# Substitutions in a minibinder against a short-chain dehydrogenase

The target is a short-chain dehydrogenase.

Target sequence: MKKVVPDPPATTDDTPPRRYMALTSNDCSIPTLLIDTEAPLDVLHEAAAHRIRAVAQLLENIASDDNLLGNPALLQDFAQLCVIPLRDGCDLLDVLGRRLQAPLLA

Starting binder sequence: MSKESQKILGDLIDTAAILVMKLKYAGKDVDKDPKVQKELKEVKKEARELAKDNKNVKKAVKILIDQL

Folding the sequences together gives this model.
């Protein structure tokens, strides 16, 4: 049924690339936070690196707080907050990886 | 540190280690490269063992960051 729909625009791949990818940390049907997949590769990389370093700094500070380490409910809250930037960092690097592995219509 | 807290930190360390490996091997498909997956498993194991003791949590974080 390709021919029932107006001619596809692509000469080699019928699926147009999306410029903006929704973050996977947002599980709802209407995504509000997006990655610009055309951002410079070094910017994507640094955004992910920034996120792991922020989480690492928080964990080092938590490591000095015996009251927090002894409180599993509160520690779980901190862990849930940390997972968001870590997943977002992984998404940024998935975008970077796809761009490095997708050479080539030109 | 309680067993519950050890599990919470360990699961967080697992998630952080994945991002660290994706940064270290940027441009590879980390999820499907068996050599990277073996390295990830070894880093997770070492960091989780350290994080079982409050005084070693900083060392566990350092092992992750030193991959970069």
């Amino acid at each position: 049924m390709k021919k029932v729909v107006p001619d596809p625009p692509a000469t080699t791949d019928d699926t147009p690339p999306r410029r903006y990818m929704a973050l996977t940390s947002n599980d709802c049907s209407i995504p509000t936070l997006l990655i610009d997949t055309e951002a410079p590769l070094d910017v994507l990389h640094e955004a992910a690196a920034h996120r792991i370093r922020a989480v690492a700094q928080l964990l080092e500070n938590i490591a000095s707080d015996d009251n927090l380490l002894g409180n599993p409910a509160l520690l779980q809250d901190f862990a849930q907050l940390c997972v968001i930037p870590l997943r977002d960092g992984c998404d940024l690097l998935d975008v970077l990886g796809r761009r490095l592995q997708a050479p080539l219509l030109a | 540190m309680s067993k519950e807290s050890q599990k919470i930190l360990g699961d967080l360390i697992d998630t952080a280690a994945i991002l660290v490996m994706k940064l270290k091997y940027a441009g590879k498909d980390v999820d499907k490269d068996p050599k990277v997956q073996k390295e990830l498993k070894e880093v997770k194991k070492e960091a989780r063992e350290l994080a079982k003791d409050n005084k070693n949590v900083k060392k566990a974080v350092k092992i992750l960051i030193d991959q970069l």

All structures and binding outcomes described here are computed predictions, and none has been measured.

## Met1→Leu/Lys58→Val

Scoring Met1→Leu/Lys58→Val in the starting binder, our first template, suggests much poorer binding. In the template, Met1 only grazes target Leu69, while Lys58 in helix 3 rests against target Glu60 and Ala63. The mutant cannot be placed reliably on the target. Valine lacks the reach and positive charge that may suit Glu60, but the effects of the two substitutions cannot be separated, and neither is kept.

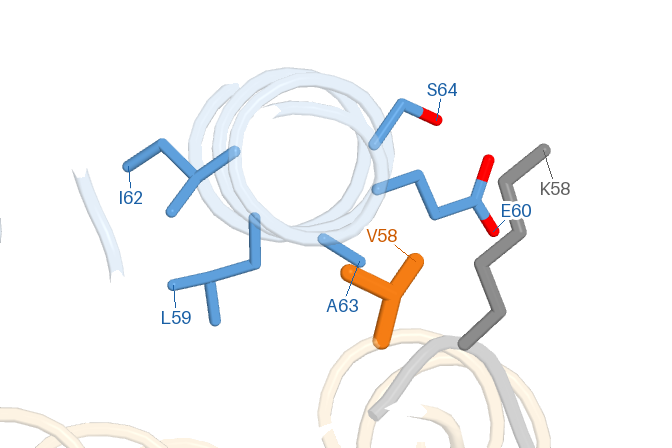
Lys58→Val overlaid on the template's pose near target Glu60, Ala63 and Ser64, with the old side chain gray, the new one orange and target residues blue. Here and below, any dashes link polar atoms that lie close in one sampled model; a bond that most other predictions lack is treated as absent in the text.

## Val61→Ile

When Val61→Ile is introduced, the predicted complex is tighter. Both side chains, projecting from binder helix 3, contact target Ala56, Leu59 and Glu60. Isoleucine keeps valine's branched, hydrophobic character and adds a carbon, so it probably fills the same space more completely. This mutant becomes the template.

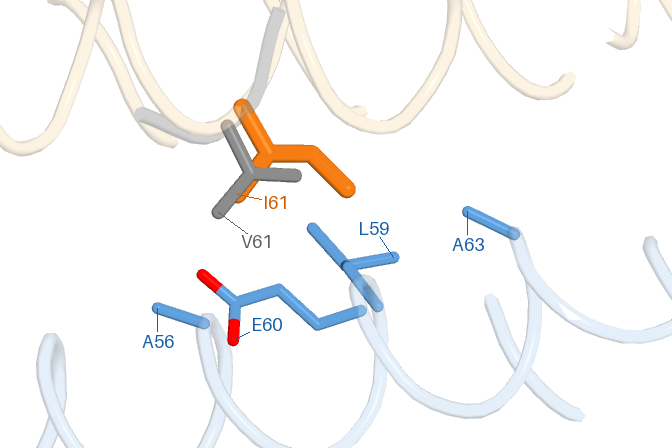
Val61→Ile beside target Ala56, Leu59, Glu60 and Ala63.

## Ile8→Val/Lys22→His

Here Ile8→Val/Lys22→His sharply lowers predicted binding. In the template's helix 1, Ile8 lies against target Pro72, Leu75 and Gln76, while Lys22 contacts target Cys90 and Leu93 and forms a salt bridge with Asp94. The mutant has no dependable bound structure. Valine is shorter than isoleucine and histidine is mostly uncharged at neutral pH, so packing, charge pairing or both may suffer. The template stays.

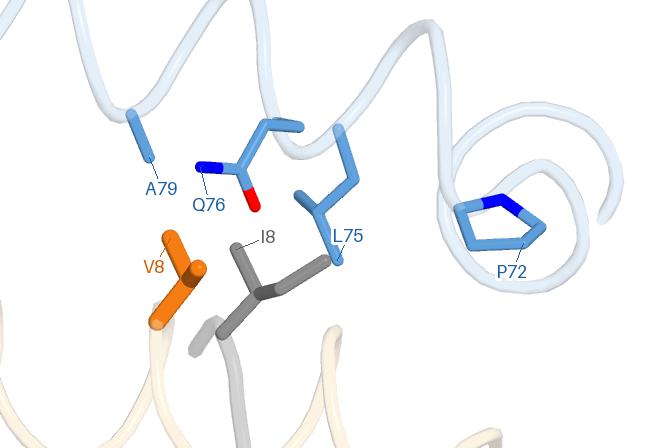
Ile8→Val beside target Pro72, Leu75, Gln76 and Ala79.

## Ala16→Trp

Scoring Ala16→Trp suggests far poorer binding. Ala16, in binder helix 1, touches target Leu86, and tryptophan also reaches Ala56 and Leu59. Elsewhere, binder Ile65 gains contact with target Glu60 and binder Leu68 with target Ile52, while binder Leu23 loses target Ala48. These shifts suggest that the bulky ring forces the helices to sit differently, so added contacts need not mean a better fit. Alanine is retained.

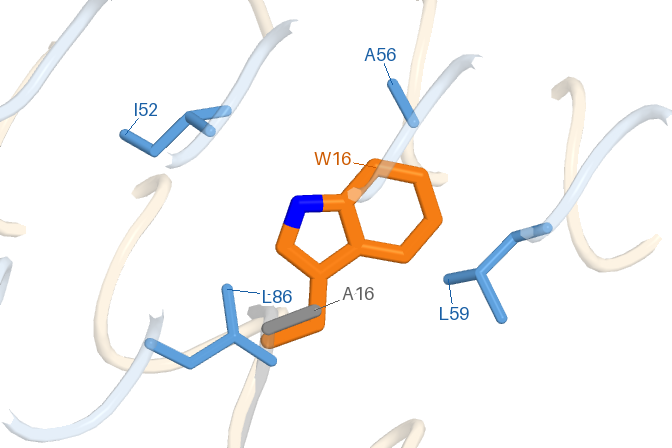
Ala16→Trp among target Ile52, Ala56, Leu59 and Leu86.

## Ser2→Thr/Asn54→Lys

When Ser2→Thr/Asn54→Lys is introduced, the modelled complex is about as tight as before. At position 2, in the binder's opening loop, serine and threonine both just brush target Pro72. In binder helix 3, Asn54 rests on target Leu69, whereas lysine only skims Asp66 and Leu69. Neither new side chain makes substantial contact, which may explain the neutral result. Neither is carried forward.

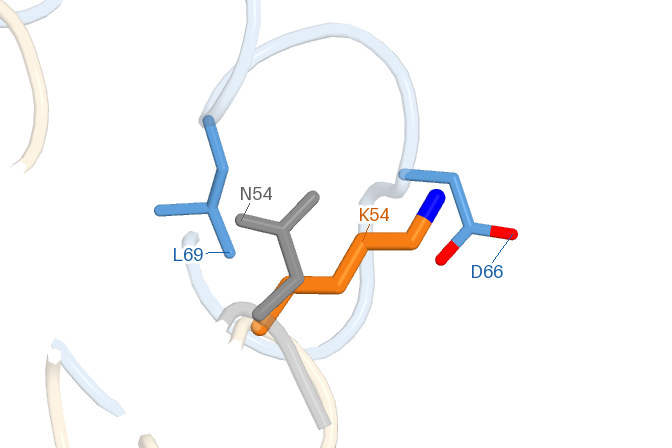
Asn54→Lys near target Asp66 and Leu69.

## Leu23→Glu

Here Leu23→Glu greatly lowers computed binding. Leu23, toward the end of binder helix 1, nestles among target His45, Ala48, Ala49, Ile52 and Leu93. The mutant's position on the target is uncertain. A likely cause is that this largely nonpolar patch would strip water from a carboxylate and offer little in return. The template keeps leucine.

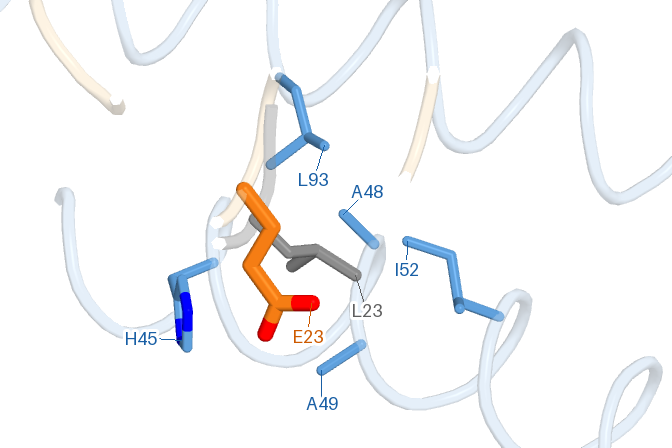
Leu23→Glu among target His45, Ala48, Ala49, Ile52 and Leu93.

## Lys28→Leu/Lys58→Arg

Scoring Lys28→Leu/Lys58→Arg points to much poorer binding. In the template, loop residue Lys28 grazes target Gln101, and Lys58 contacts target Ala63 and hydrogen-bonds to Ser64. No reliable complex emerges for the mutant. Arginine preserves the charge but has a broader tip, while leucine makes a loop position hydrophobic. The contacts do not reveal which matters, and both lysines stay.

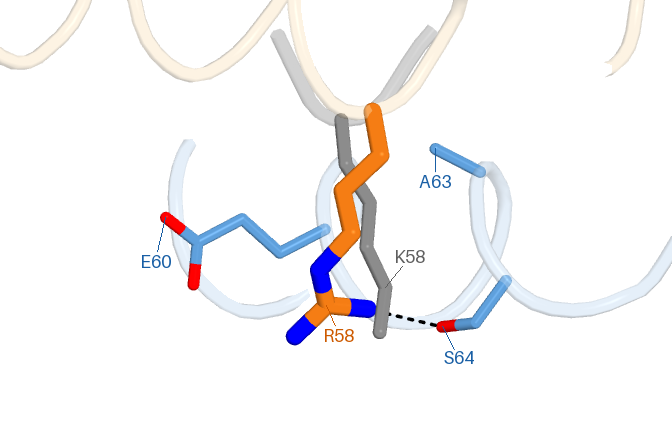
Lys58→Arg beside target Glu60, Ala63 and Ser64.

## Ser2→Tyr/Ile8→His

When Ser2→Tyr/Ile8→His is introduced, the predicted complex is far weaker, and its geometry is uncertain. Tyrosine adds a large ring where binder Ser2 hardly meets target Pro72. Histidine puts a flat, polar ring where binder Ile8 fits against target Pro72, Leu75 and Gln76. Either could disturb this end of the interface, and the template is unchanged.

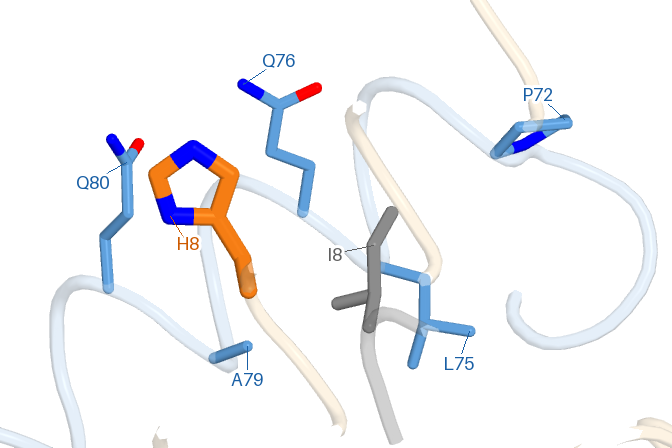
Ile8→His near target Pro72, Leu75, Gln76, Ala79 and Gln80.

## Ile18→Asn

Here Ile18→Asn steeply lowers predicted binding and leaves no trustworthy bound arrangement. Binder Ile18 makes only glancing contact with target Cys90, so its contacts do not explain so large a loss. Asparagine is more polar and less suited to helices, and it might destabilize binder helix 1. Isoleucine stays.

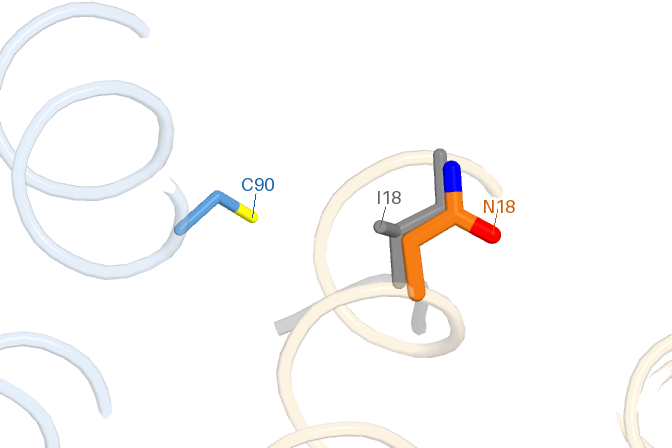
Ile18→Asn overlaid on the template's pose beside target Cys90.

## Leu9→Trp/Asn54→Val

Scoring Leu9→Trp/Asn54→Val suggests a large loss of binding. Leu9, in binder helix 1, lightly touches target Leu59 and Leu75, and binder Asn54 lies against target Leu69. The mutant cannot be positioned with confidence. Tryptophan may be too large for the space, and valine removes a polar group near target Asp66, but neither is tested alone. Both are dropped.

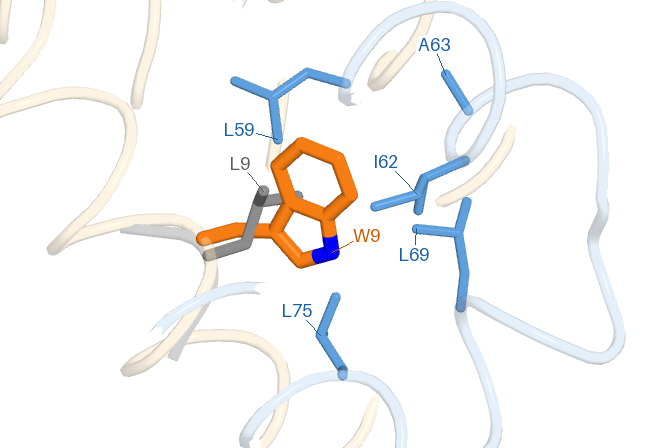
Leu9→Trp overlaid on the template's pose among target Leu59, Ile62, Ala63, Leu69 and Leu75.

## Glu4→Leu/Ile8→Val

When Glu4→Leu/Ile8→Val is introduced, the computed complex is much weaker. Glu4 and Ile8 lie a turn apart on binder helix 1, and both contact target Pro72. The mutant's own contacts cannot be assigned reliably. Valine at position 8 has now appeared in two poor mutants, which casts suspicion on it, although losing the glutamate may also matter. The template stays.

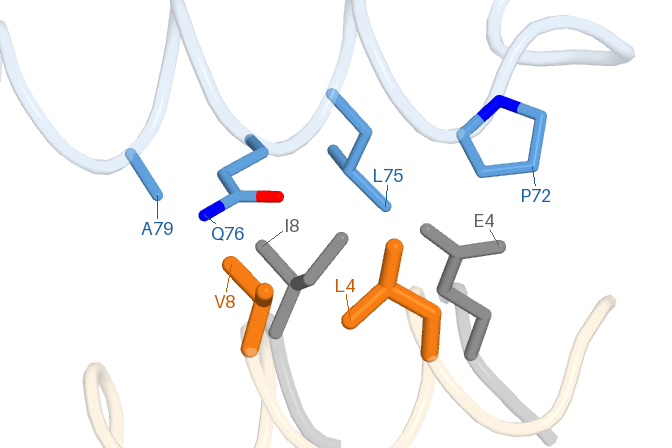
Glu4→Leu/Ile8→Val beside target Pro72, Leu75, Gln76 and Ala79.

## Ser5→Ile

Here Ser5→Ile strongly lowers modelled binding. Ser5, in binder helix 1, hydrogen-bonds to the backbone of target Leu69, and the mutant has no well-defined placement. Isoleucine's side chain cannot make that bond and is bulkier, so it plausibly removes an anchor and crowds the target backbone. Serine is retained.

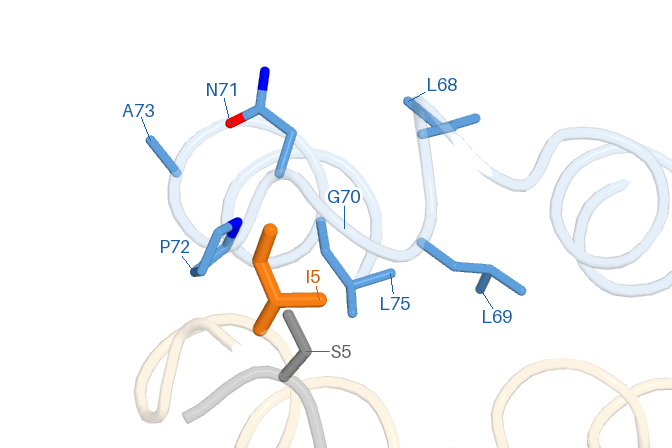
Ser5→Ile overlaid on the template's pose near target Leu69, Gly70, Asn71 and Pro72.

## Ser2→Trp

Scoring Ser2→Trp suggests far poorer binding, with no convincing bound structure. The faint contact between binder Ser2 and target Pro72 does not account for this. Threonine here was part of a neutral mutant and tyrosine part of a poor one, so the position may tolerate only small side chains. The template keeps serine.

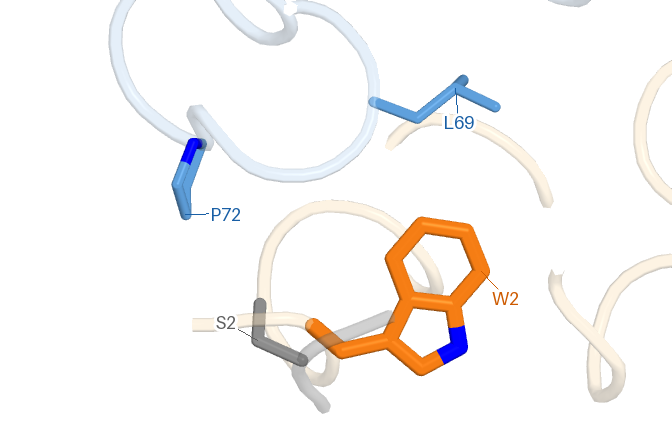
Ser2→Trp overlaid on the template's pose near target Leu69 and Pro72.

## Ile8→Val/Ile61→Val

When Ile8→Val/Ile61→Val is introduced, the predicted complex is far weaker and its arrangement unreliable. Each substitution removes a carbon, one facing target Pro72, Leu75 and Gln76, the other facing target Ala56, Leu59 and Glu60. This mutant is simply the starting binder with Ile8→Val. Since the starting binder has a defined interface with Val61, the shorter side chain at position 8 probably does much of the damage. Both isoleucines stay.

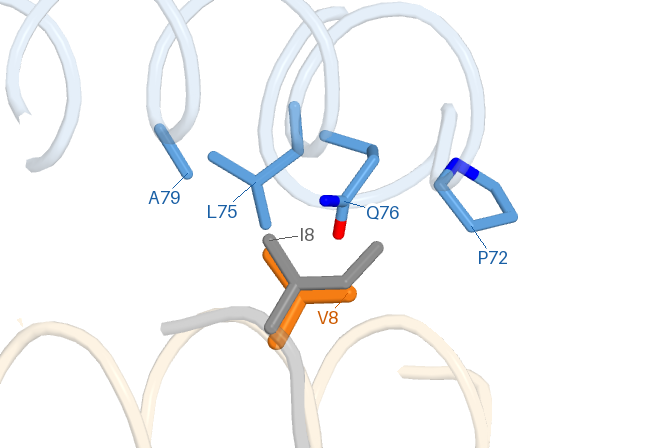
Ile8→Val with target Pro72, Leu75, Gln76 and Ala79.

## Asn54→Phe

Here Asn54→Phe sharply lowers expected binding. Binder Asn54 rests on target Leu69, an apparently good partner for a hydrophobic ring, yet the mutant finds no reliable placement. With valine appearing in a poor mutant and lysine in a neutral one, this position near target Asp66 may prefer a polar side chain. Phenylalanine is not kept.

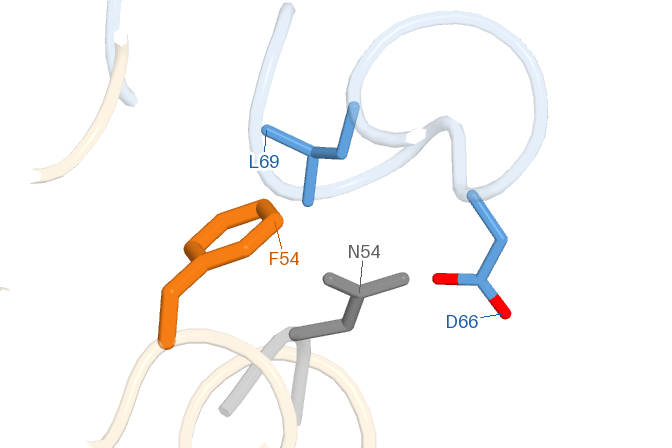
Asn54→Phe overlaid on the template's pose beside target Asp66 and Leu69.

## Thr15→Glu/Asn54→Lys

Scoring Thr15→Glu/Asn54→Lys suggests better binding. In binder helix 1, Thr15 contacts target Leu86, whereas the longer glutamate lies against target Val83 and forms a salt bridge with Arg87. At binder position 54, lysine trades asparagine's contact with target Leu69 for one with the oppositely charged Asp66. Because Asn54→Lys made little difference alongside Ser2→Thr, the new salt bridge is the likelier source of the gain, though Thr15→Glu is not tested alone. Both substitutions enter the template.

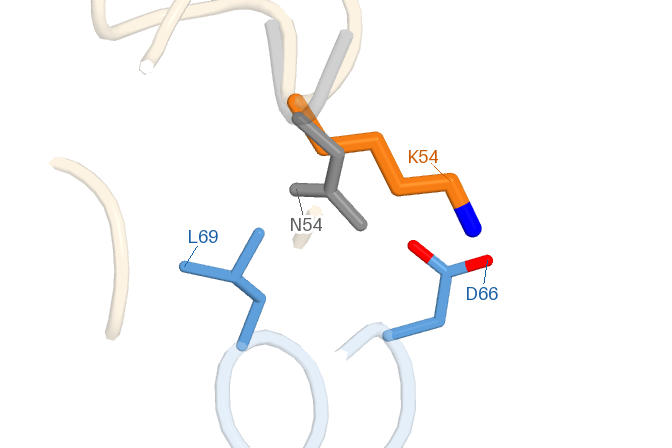
Asn54→Lys beside target Asp66 and Leu69.

## What the target wants from a binder

The best design of the series carries Thr15→Glu/Asn54→Lys/Val61→Ile. It is predicted to bind far better than the starting binder, and its interface is modelled with confidence.

Final binder sequence: MSKESQKILGDLIDEAAILVMKLKYAGKDVDKDPKVQKELKEVKKEARELAKDKKNVKKAIKILIDQL

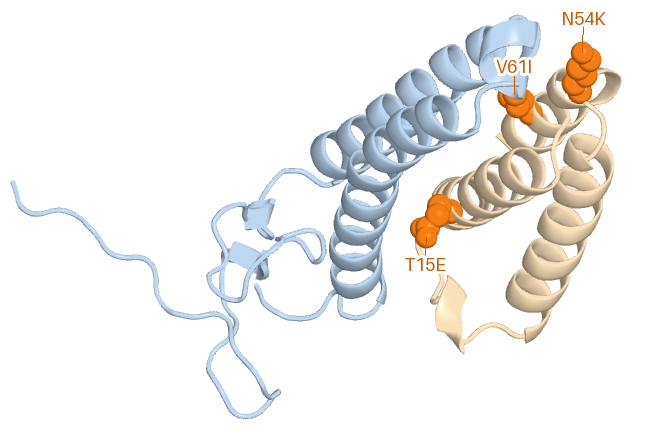
The whole final complex, with the target pale blue, the binder pale orange and binder Glu15, Lys54 and Ile61 as orange spheres.

The predictions favor an aliphatic face along binder helix 1. Ile8 meets target Pro72 and Leu75, Leu12 meets target Leu59, Ala79 and Cys82, and Leu19, Val20 and Leu23 gather around target Ile52. Binder Ala16 stays small against target Leu86, and binder Ile18 now rests on target Cys90. From helix 3, Val57, Ile61 and Ile65 cover target Ala63, Leu59 and Ala56, with isoleucine preferred to valine at position 61.

Around this core, the favored design matches polar groups to target partners: Glu15 to target Arg87, Lys22 to target Asp94, and Lys54 to target Asp66. Binder Ser5 and Lys58 supply hydrogen bonds to the target's Leu69 backbone and to its Ser64, respectively.

The predictions argue against large aromatic side chains at binder positions 2, 16 and 54, a negative charge at 23, asparagine at 18 and isoleucine at 5. Shortening Ile8 also looks costly. Replacing Lys22 or Lys58 calls for caution, although that evidence comes only from paired substitutions. Overall, the predictions favor closely sized hydrophobic side chains in the center of the interface and complementary charges at its edges.